Client: My target is the pyrimidine-specific ribonucleoside hydrolase RihA from Enterobacterales.

Target sequence: MALPIILDCDPGHDDAIAIVLALASPELDVKAITSSAGNQTPEKTLRNVLRMLTLLQRQDIPVTGGARKPLMRELIIADNVHGESGLDGPALPEPDFAPQNCTAVELMAKTLRESPQPVTIVATGPQTNVALLLNSHPELHDKIARIVMMGGAMVLGNWQPAAEFNIYVDPEAAEIVFQSGIPVVMAGLDVTHRAQIHGLDIERFRQVGNPVATIVAELLDFFMEYHKDAKWGFTGAPLHDPAPSPGC

Starting minibinder: SKEAEDFREDAKQAEEAAEVAMQIVRERMEAAGGDEEAKEELLVILIILIFLIVRLVVIALWRRSQQ

The two are predicted to dock like this:
């Protein structure tokens, strides 16, 4: 049985690869893709989703754009990594289909409402659209199985669990998500705890012999040591918490 | 172009790493039998592994932009 997901992303090269890998996985059923502003402006991130789906011949997936800026902050984009388009480099086709004529919140709500089972929200960008969904549709919270988000950033060879760009861009949205009562899985910090990744699994990545698989193995080694070290003490919480809530 | 060739190489390396992740998840799903909760957790694991692979491609792109 395929796991139904909503992918909320801000392409970027990372999000473009995430789209490719998610759609190549028969175990995942991508029900909708919503775009957020983060790596680039809202127009560019939406355009990049449409270009990717045109390339992959998956124009059957409903797509629309979301909020144009963070809840309370000015938009900060990361165009120095991805170039002017947000996906500079590859020769991507022009979009050959139009987005849905609705907001990202409306598309996510429709997708949750119509699903026969709770849906996993996979958020690779700022949490702005997810937070707006949670605030505007409290009646749909039980239709959300979990929220999986990017956590733990690697900066120039150092792993810094506190310095996730997407949380930094919209910390008020991240707070709403963390305080929602919906299970939150932070990719990176949760991998060894939830995944029960073993030393033999890590070795399989090493045996591929390419640079990406080798670095995956090294990150998994790091995450295993991180979870064993009692001084780290927690997972899933925002690392820079501006909220007045009681914690955890 | 060089940027296009670099993207294709990064995508190929990511795909090869992702194949290991998918094989691990499929093997564990077969071993889980009829335990649907365990299978759902394994699919969340697949999503997490995809994110890790994707993050590494961003780091590689950043390193190339500094050369």

How does the binder sit?

Consultant: It has 67 residues in two helices, and the predictions give it no reliable placement on the target. Every structure and outcome here is computed, not measured in an assay.

Client: Take E27D in the binder's first helix, with no contacts to go on. Does this mutant bind more tightly or more loosely than the start?

Consultant: Neither; it is predicted to bind about as well. The shorter acid leaves the placement uncertain, and the start remains the working design.

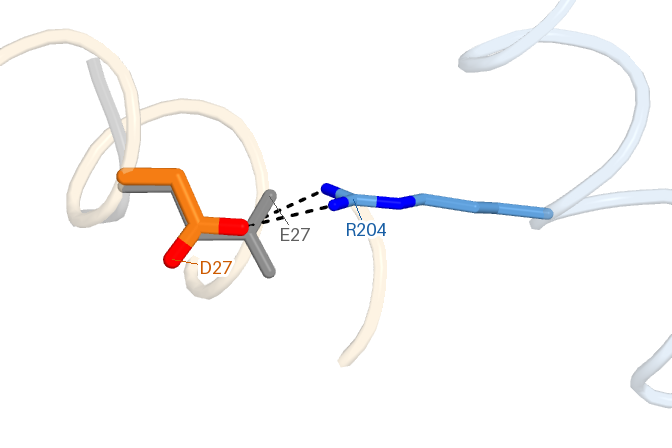
Binder edit E27D near target R204, with the old side chain gray, the new one orange and target residues blue. These views use one predicted model apiece and draw its polar contacts as dashes; the description keeps to bonds found in a majority of the models.

Client: Suppose V20Y and M29I go into that helix together, again without known partners. What happens to binding?

Consultant: It is predicted to weaken. There is still no dependable pose to explain why, and neither edit can be blamed alone. Both are dropped.

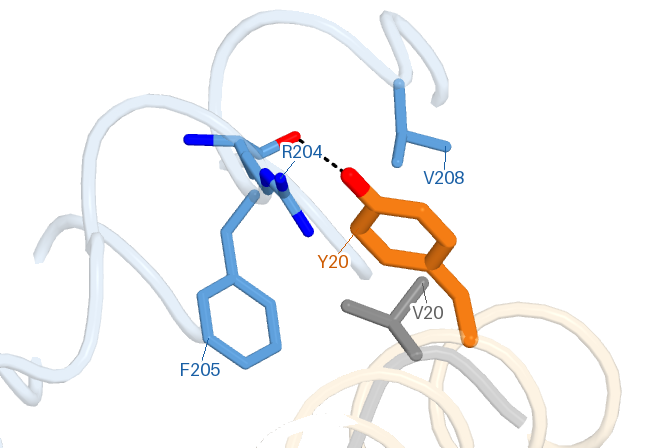
Binder edit V20Y near target R204, F205 and V208.

Client: Binder I48, in the second helix, has no defined contacts either. Does I48E improve or worsen binding?

Consultant: It improves predicted binding, and a definite pose appears. E48 lies against target V185 and H193 and hydrogen-bonds to H193, despite the like charge of target D190 nearby. A polar tip may suit this partly polar patch better than isoleucine does. I48E joins the working design.

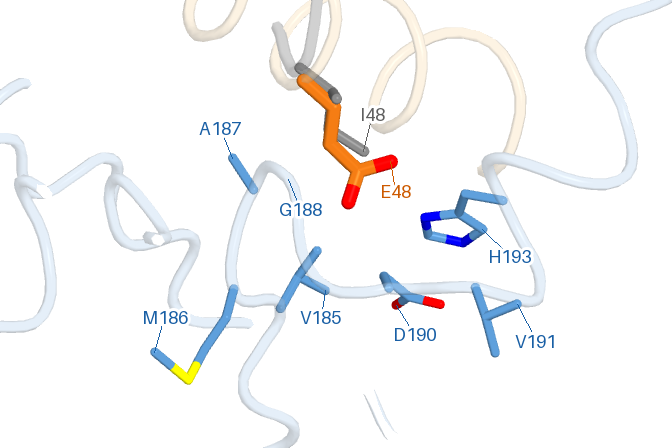
Binder edit I48E near target V185, D190 and H193.

Client: Binder R28 forms a salt bridge with target D201 and hydrogen-bonds to target H198 and the Q196 backbone. How would you summarise R28Q?

Consultant: Enhanced binding, as modelled. Q28 trades those contacts for a hydrogen bond to the target's A195 backbone. Binder I45 gains target R194 and A195, and binder E48 forms a salt bridge with R194, while binder I24 and E41 lose contacts. The benefit may come from the interface resettling around a shorter, neutral residue. R28Q is kept.

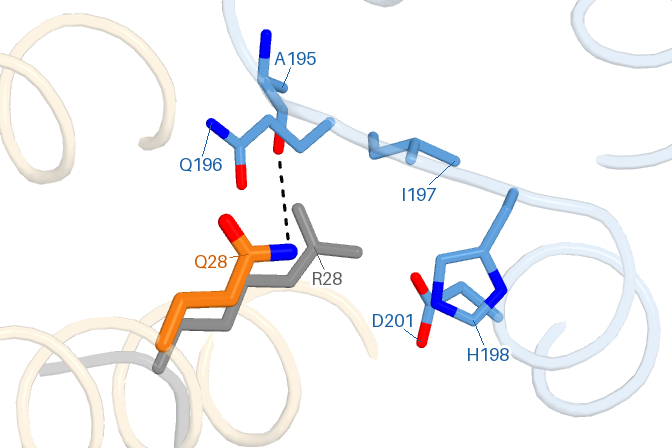
Binder edit R28Q near target A195, Q196, H198 and D201.

Client: Binder E36 only grazes target M1. Is the E36K mutant tighter or looser than the working design?

Consultant: Neither, by prediction. K36 makes the same glancing contact, so charge probably matters little at this fringe. E36 stays.

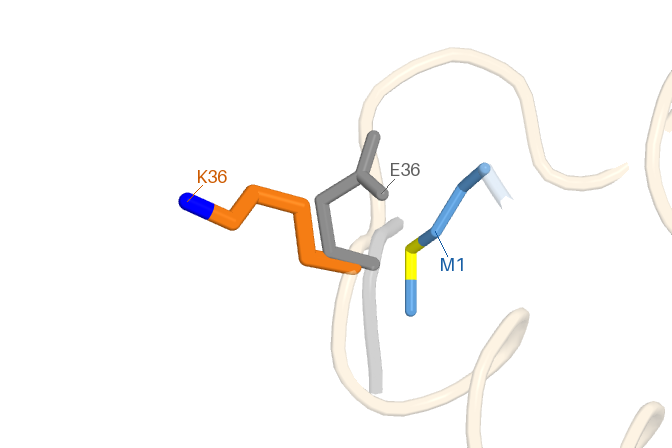
Binder edit E36K near target M1.

Client: Binder F51 rests on target V122, T124, M149, M150 and A187. What would F51S do?

Consultant: Binding is expected to weaken, and the binder no longer has a reliable pose. A small polar residue may be a poor match for these largely nonpolar strands, at least in this design. F51 stays.

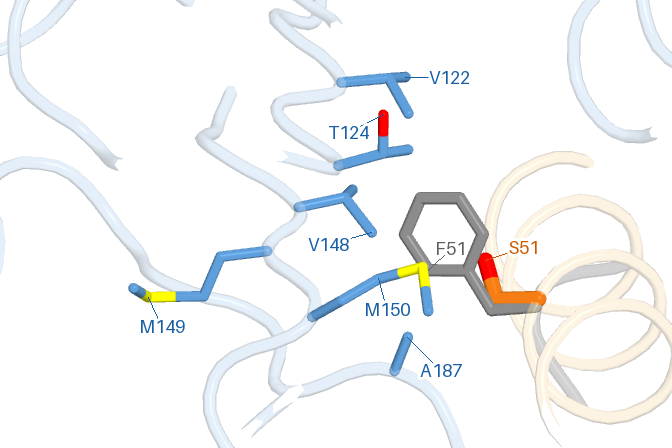
Binder edit F51S near target V122, T124, M149, M150 and A187.

Client: Binder R26 makes a salt bridge with the target's E27. Does R26E help or hurt?

Consultant: It hurts predicted binding. Acid now faces acid, and that repulsion probably outweighs a new contact between binder M22 and target E27. The edit is dropped.

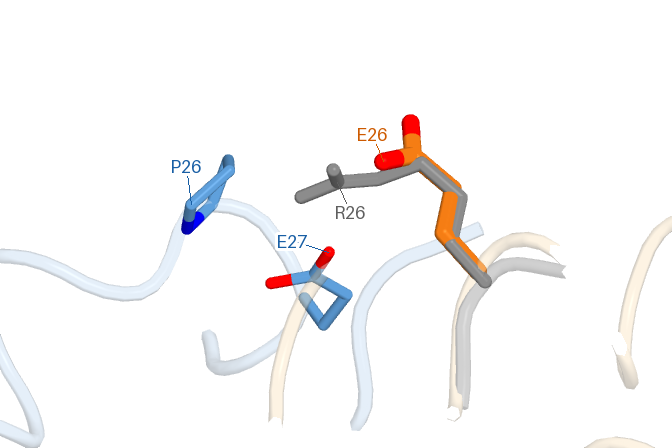
Binder edit R26E near target P26 and E27.

Client: Binder L56 lies against I215, V216 and L219 on a target helix. What is the consequence of L56A?

Consultant: Greatly enhanced binding in the prediction. A56 keeps target I215 and V216 but gives up L219. Binder D10 gains a hydrogen bond to target H13, binder Q13 gains one to the target's V212 backbone, and binder I53 reaches target V216, though binder R55 leaves target M150. Leucine's bulk may have kept the binder from seating closely. L56A is carried forward.

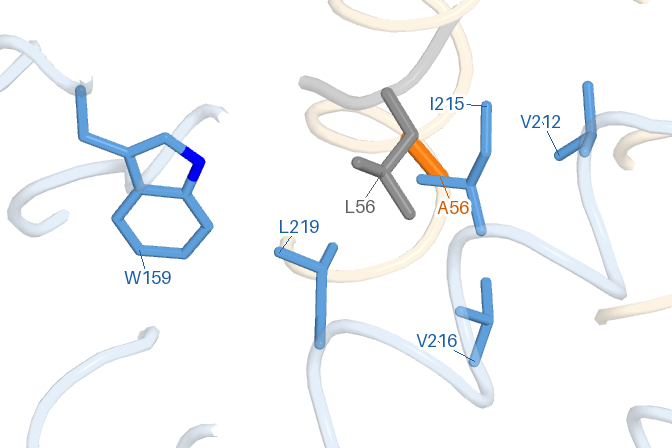
Binder edit L56A near target V212, I215, V216 and L219.

Client: Binder F51 now touches target V148 as well as its earlier partners. Does F51Y bind more tightly or more loosely?

Consultant: It is modelled to bind about as well. Y51 shifts to target M150, A187 and G188, which suggests the ring can move to accommodate a hydroxyl. The working design is unchanged.

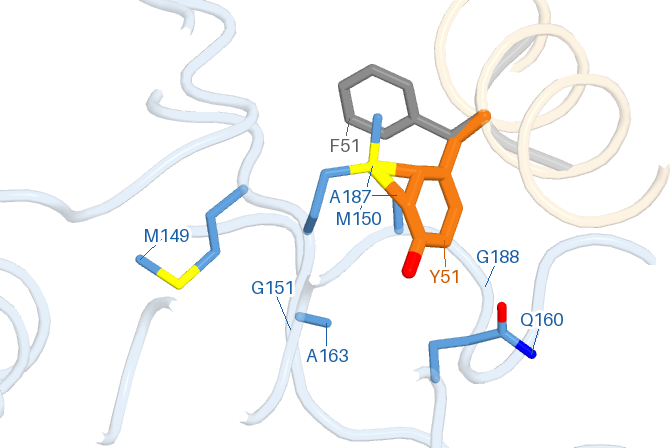
Binder edit F51Y near target M150, A187 and G188.

Client: Binder E15 touches target V20, while binder L61 has no consistent partner. Suppose E15L and L61R are introduced together.

Consultant: Binding is expected to improve. L15 covers target V20 and L21, and R61 lies against target H13 and forms a salt bridge with target D14. Both look like better chemical matches, nonpolar against nonpolar and base against acid, but the credit cannot be divided. Both enter the working design.

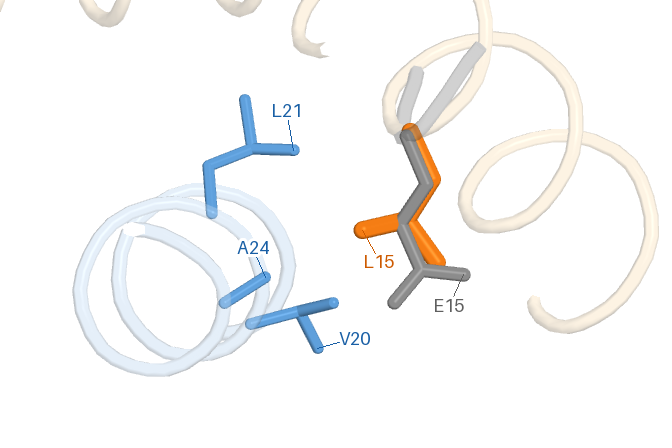
Binder edit E15L near target V20, L21 and A24.

Client: Binder F7 nestles among target H13, A16, I17, M52 and L87. Does F7Q improve or worsen binding?

Consultant: It worsens predicted binding. Of those partners, Q7 retains only H13. Binder E48 gains contacts with target D190 and V191, but these apparently cannot replace the lost hydrophobic packing. F7 stays.

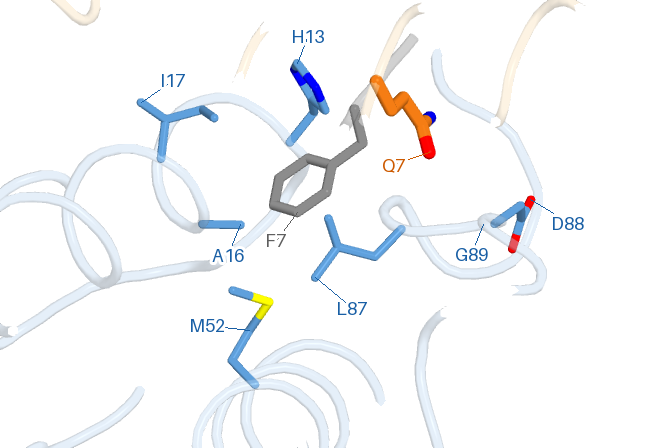
Binder edit F7Q near target H13, A16, I17, M52 and L87.

Client: Binder R55 hydrogen-bonds to the backbone of target G151. How would you sum up R55N?

Consultant: Essentially unaltered binding, as computed. N55 bonds to the same backbone, so arginine's length and charge seem dispensable. Binder Q28 loses a hydrogen bond that, in the working design, goes to the target's Q196 backbone. The edit is not kept.

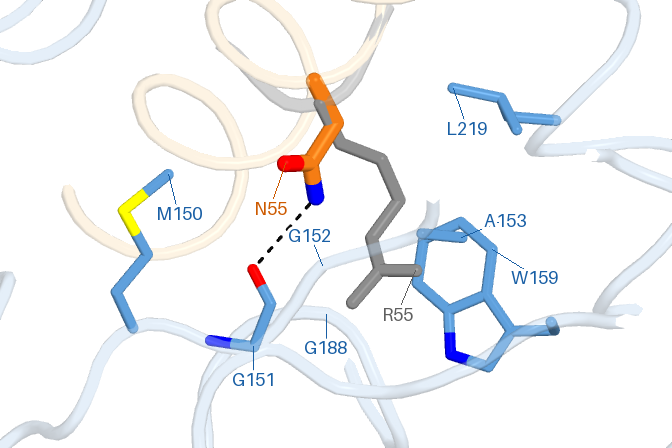
Binder edit R55N near target M150, G151 and G152.

Client: Binder V58 sits against target D14. Is V58L tighter or looser?

Consultant: Neither; predicted binding is similar. L58 still meets D14, while binder I45 slips off target R194. Extra hydrocarbon probably has little to offer an acidic partner. V58 stays.

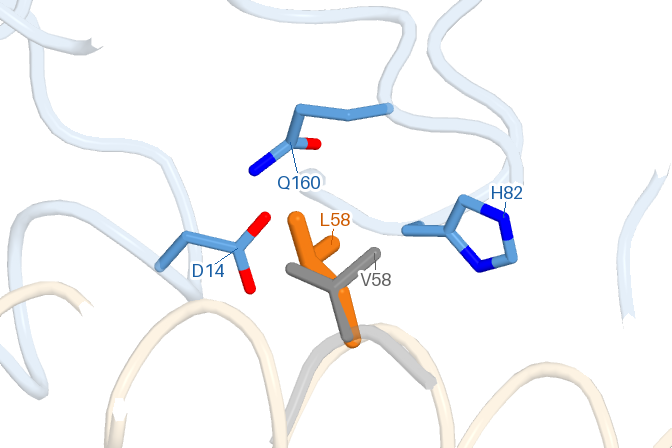
Binder edit V58L near target D14, H82 and Q160.

Client: Binder I45 contacts target R194 and A195. What happens if I45F is paired with V58A, at the position facing target D14?

Consultant: Little change is expected. F45 touches target R194, Q196 and I197, while A58 scarcely reaches D14. Binder Q28 gains packing against Q196, but binder E41 loses its salt bridge to R194. Gains and losses may cancel, and neither edit is kept.

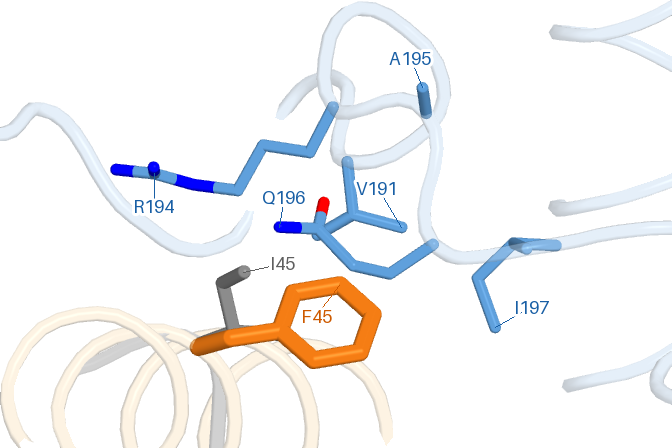
Binder edit I45F near target R194, A195, Q196 and I197.

Client: Back at binder F7, in its mostly nonpolar pocket around target I17 and L87, does F7L help or hurt?

Consultant: Neither; the prediction looks neutral. L7 keeps target H13, I17 and L87, and exchanges A16 and M52 for L92. Set beside F7Q, this suggests that the pocket needs hydrophobic bulk but not necessarily a ring. F7 is retained.

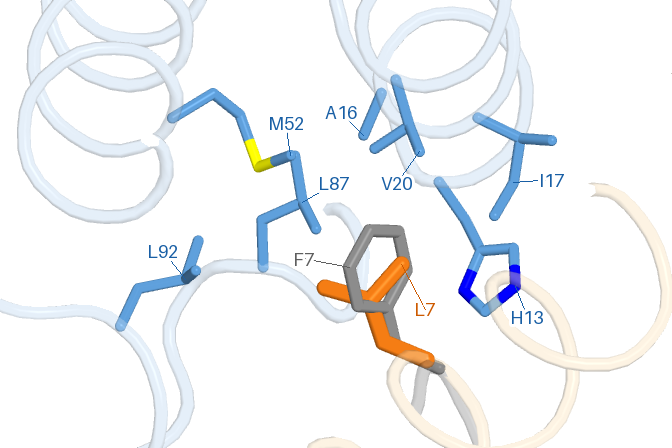
Binder edit F7L near target H13, I17, L87 and L92.

Client: Binder V54 touches target D14, A18 and M150, and binder V58 shares D14. What is the consequence of V54I with V58A?

Consultant: Predicted binding is about the same. I54 keeps D14 and A18 but loses M150, and A58 only brushes D14. Binder I24 and E48 pick up target R204 and H193 respectively, while binder E41 and I45 lose their hold around target R194. This looks like an even exchange, and neither edit is adopted.

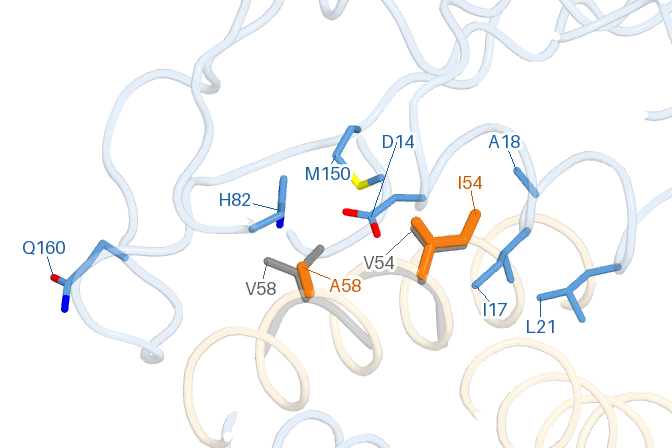
Binder edits V54I and V58A near target D14, A18 and M150.

Client: Binder F51 spans target V122, T124, V148, M149, M150 and A187. Does F51A bind more tightly or more loosely?

Consultant: It is predicted to bind about as well, although A51 touches only M150. The contacts don't explain that tolerance. Alanine is less polar than serine, and the working design has gained L56A, E15L and L61R since F51S, so either difference could matter. F51 stays.

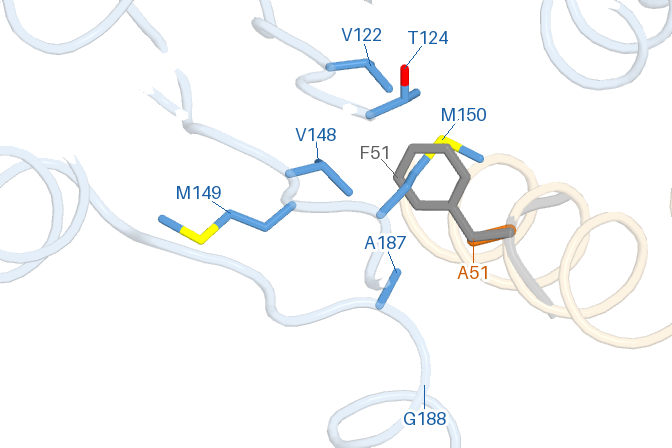
Binder edit F51A near target V122, V148, M150 and A187.

Client: Binder E48 lies along target V185, A187 and V191 and pairs with target R194, while binder V58 meets target D14. Suppose both change, to E48Q and V58M.

Consultant: The prediction shows little change. Q48 keeps the nonpolar partners but loses R194, M58 still touches D14, and binder Q28 loses its bond to the target's Q196 backbone. The salt bridge seems optional, unless V58M compensates. Neither edit is kept.

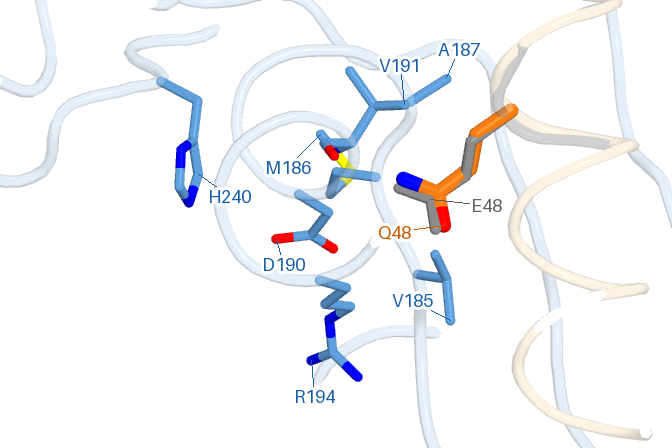
Binder edit E48Q near target V185, A187, V191 and R194.

Client: Which design ranks best overall?

Consultant: The one carrying E15L, R28Q, I48E, L56A and L61R. It has a confidently modelled interface and is predicted to bind far better than the start.

Its sequence is: SKEAEDFREDAKQALEAAEVAMQIVREQMEAAGGDEEAKEELLVILIELIFLIVRAVVIARWRRSQQ

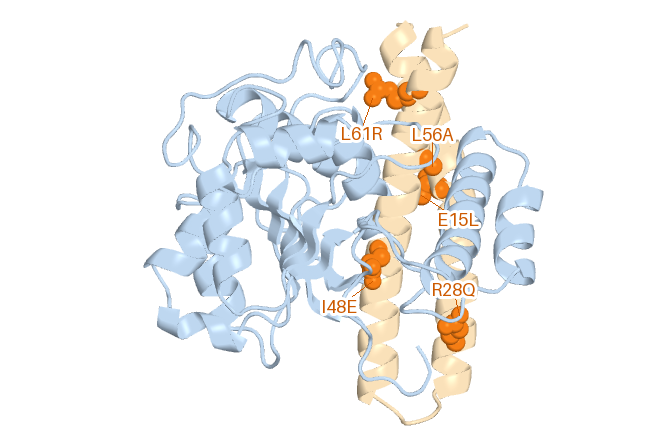
The whole final complex, with the target pale blue, the binder pale orange and side chains that differ from the start as orange spheres.

Client: What does this target want from a binder?

Consultant: The predictions favor a largely hydrophobic interface across both binder helices, supported by well-placed polar residues. They most clearly favor a small side chain at binder 56, against target I215 and V216. They also favor a sizeable hydrophobe, phenylalanine or leucine, at binder 7, arginine at binder 26 opposite target E27, and glutamine over arginine at binder 28. Binder 48 does better with glutamate than isoleucine, and glutamine appears to serve too. Binder L15 on target V20 and L21 and binder R61 beside target D14 are favored as a pair.

Binder 51 covers the target's strands around M150, yet accepts tyrosine or alanine in the later designs. The edits at binder 36, 45, 54, 55 and 58 make little predicted difference. The predictions argue against leucine's bulk at binder 56, a polar residue at 7, an acid at 26 and, in the design where it appears, serine at 51.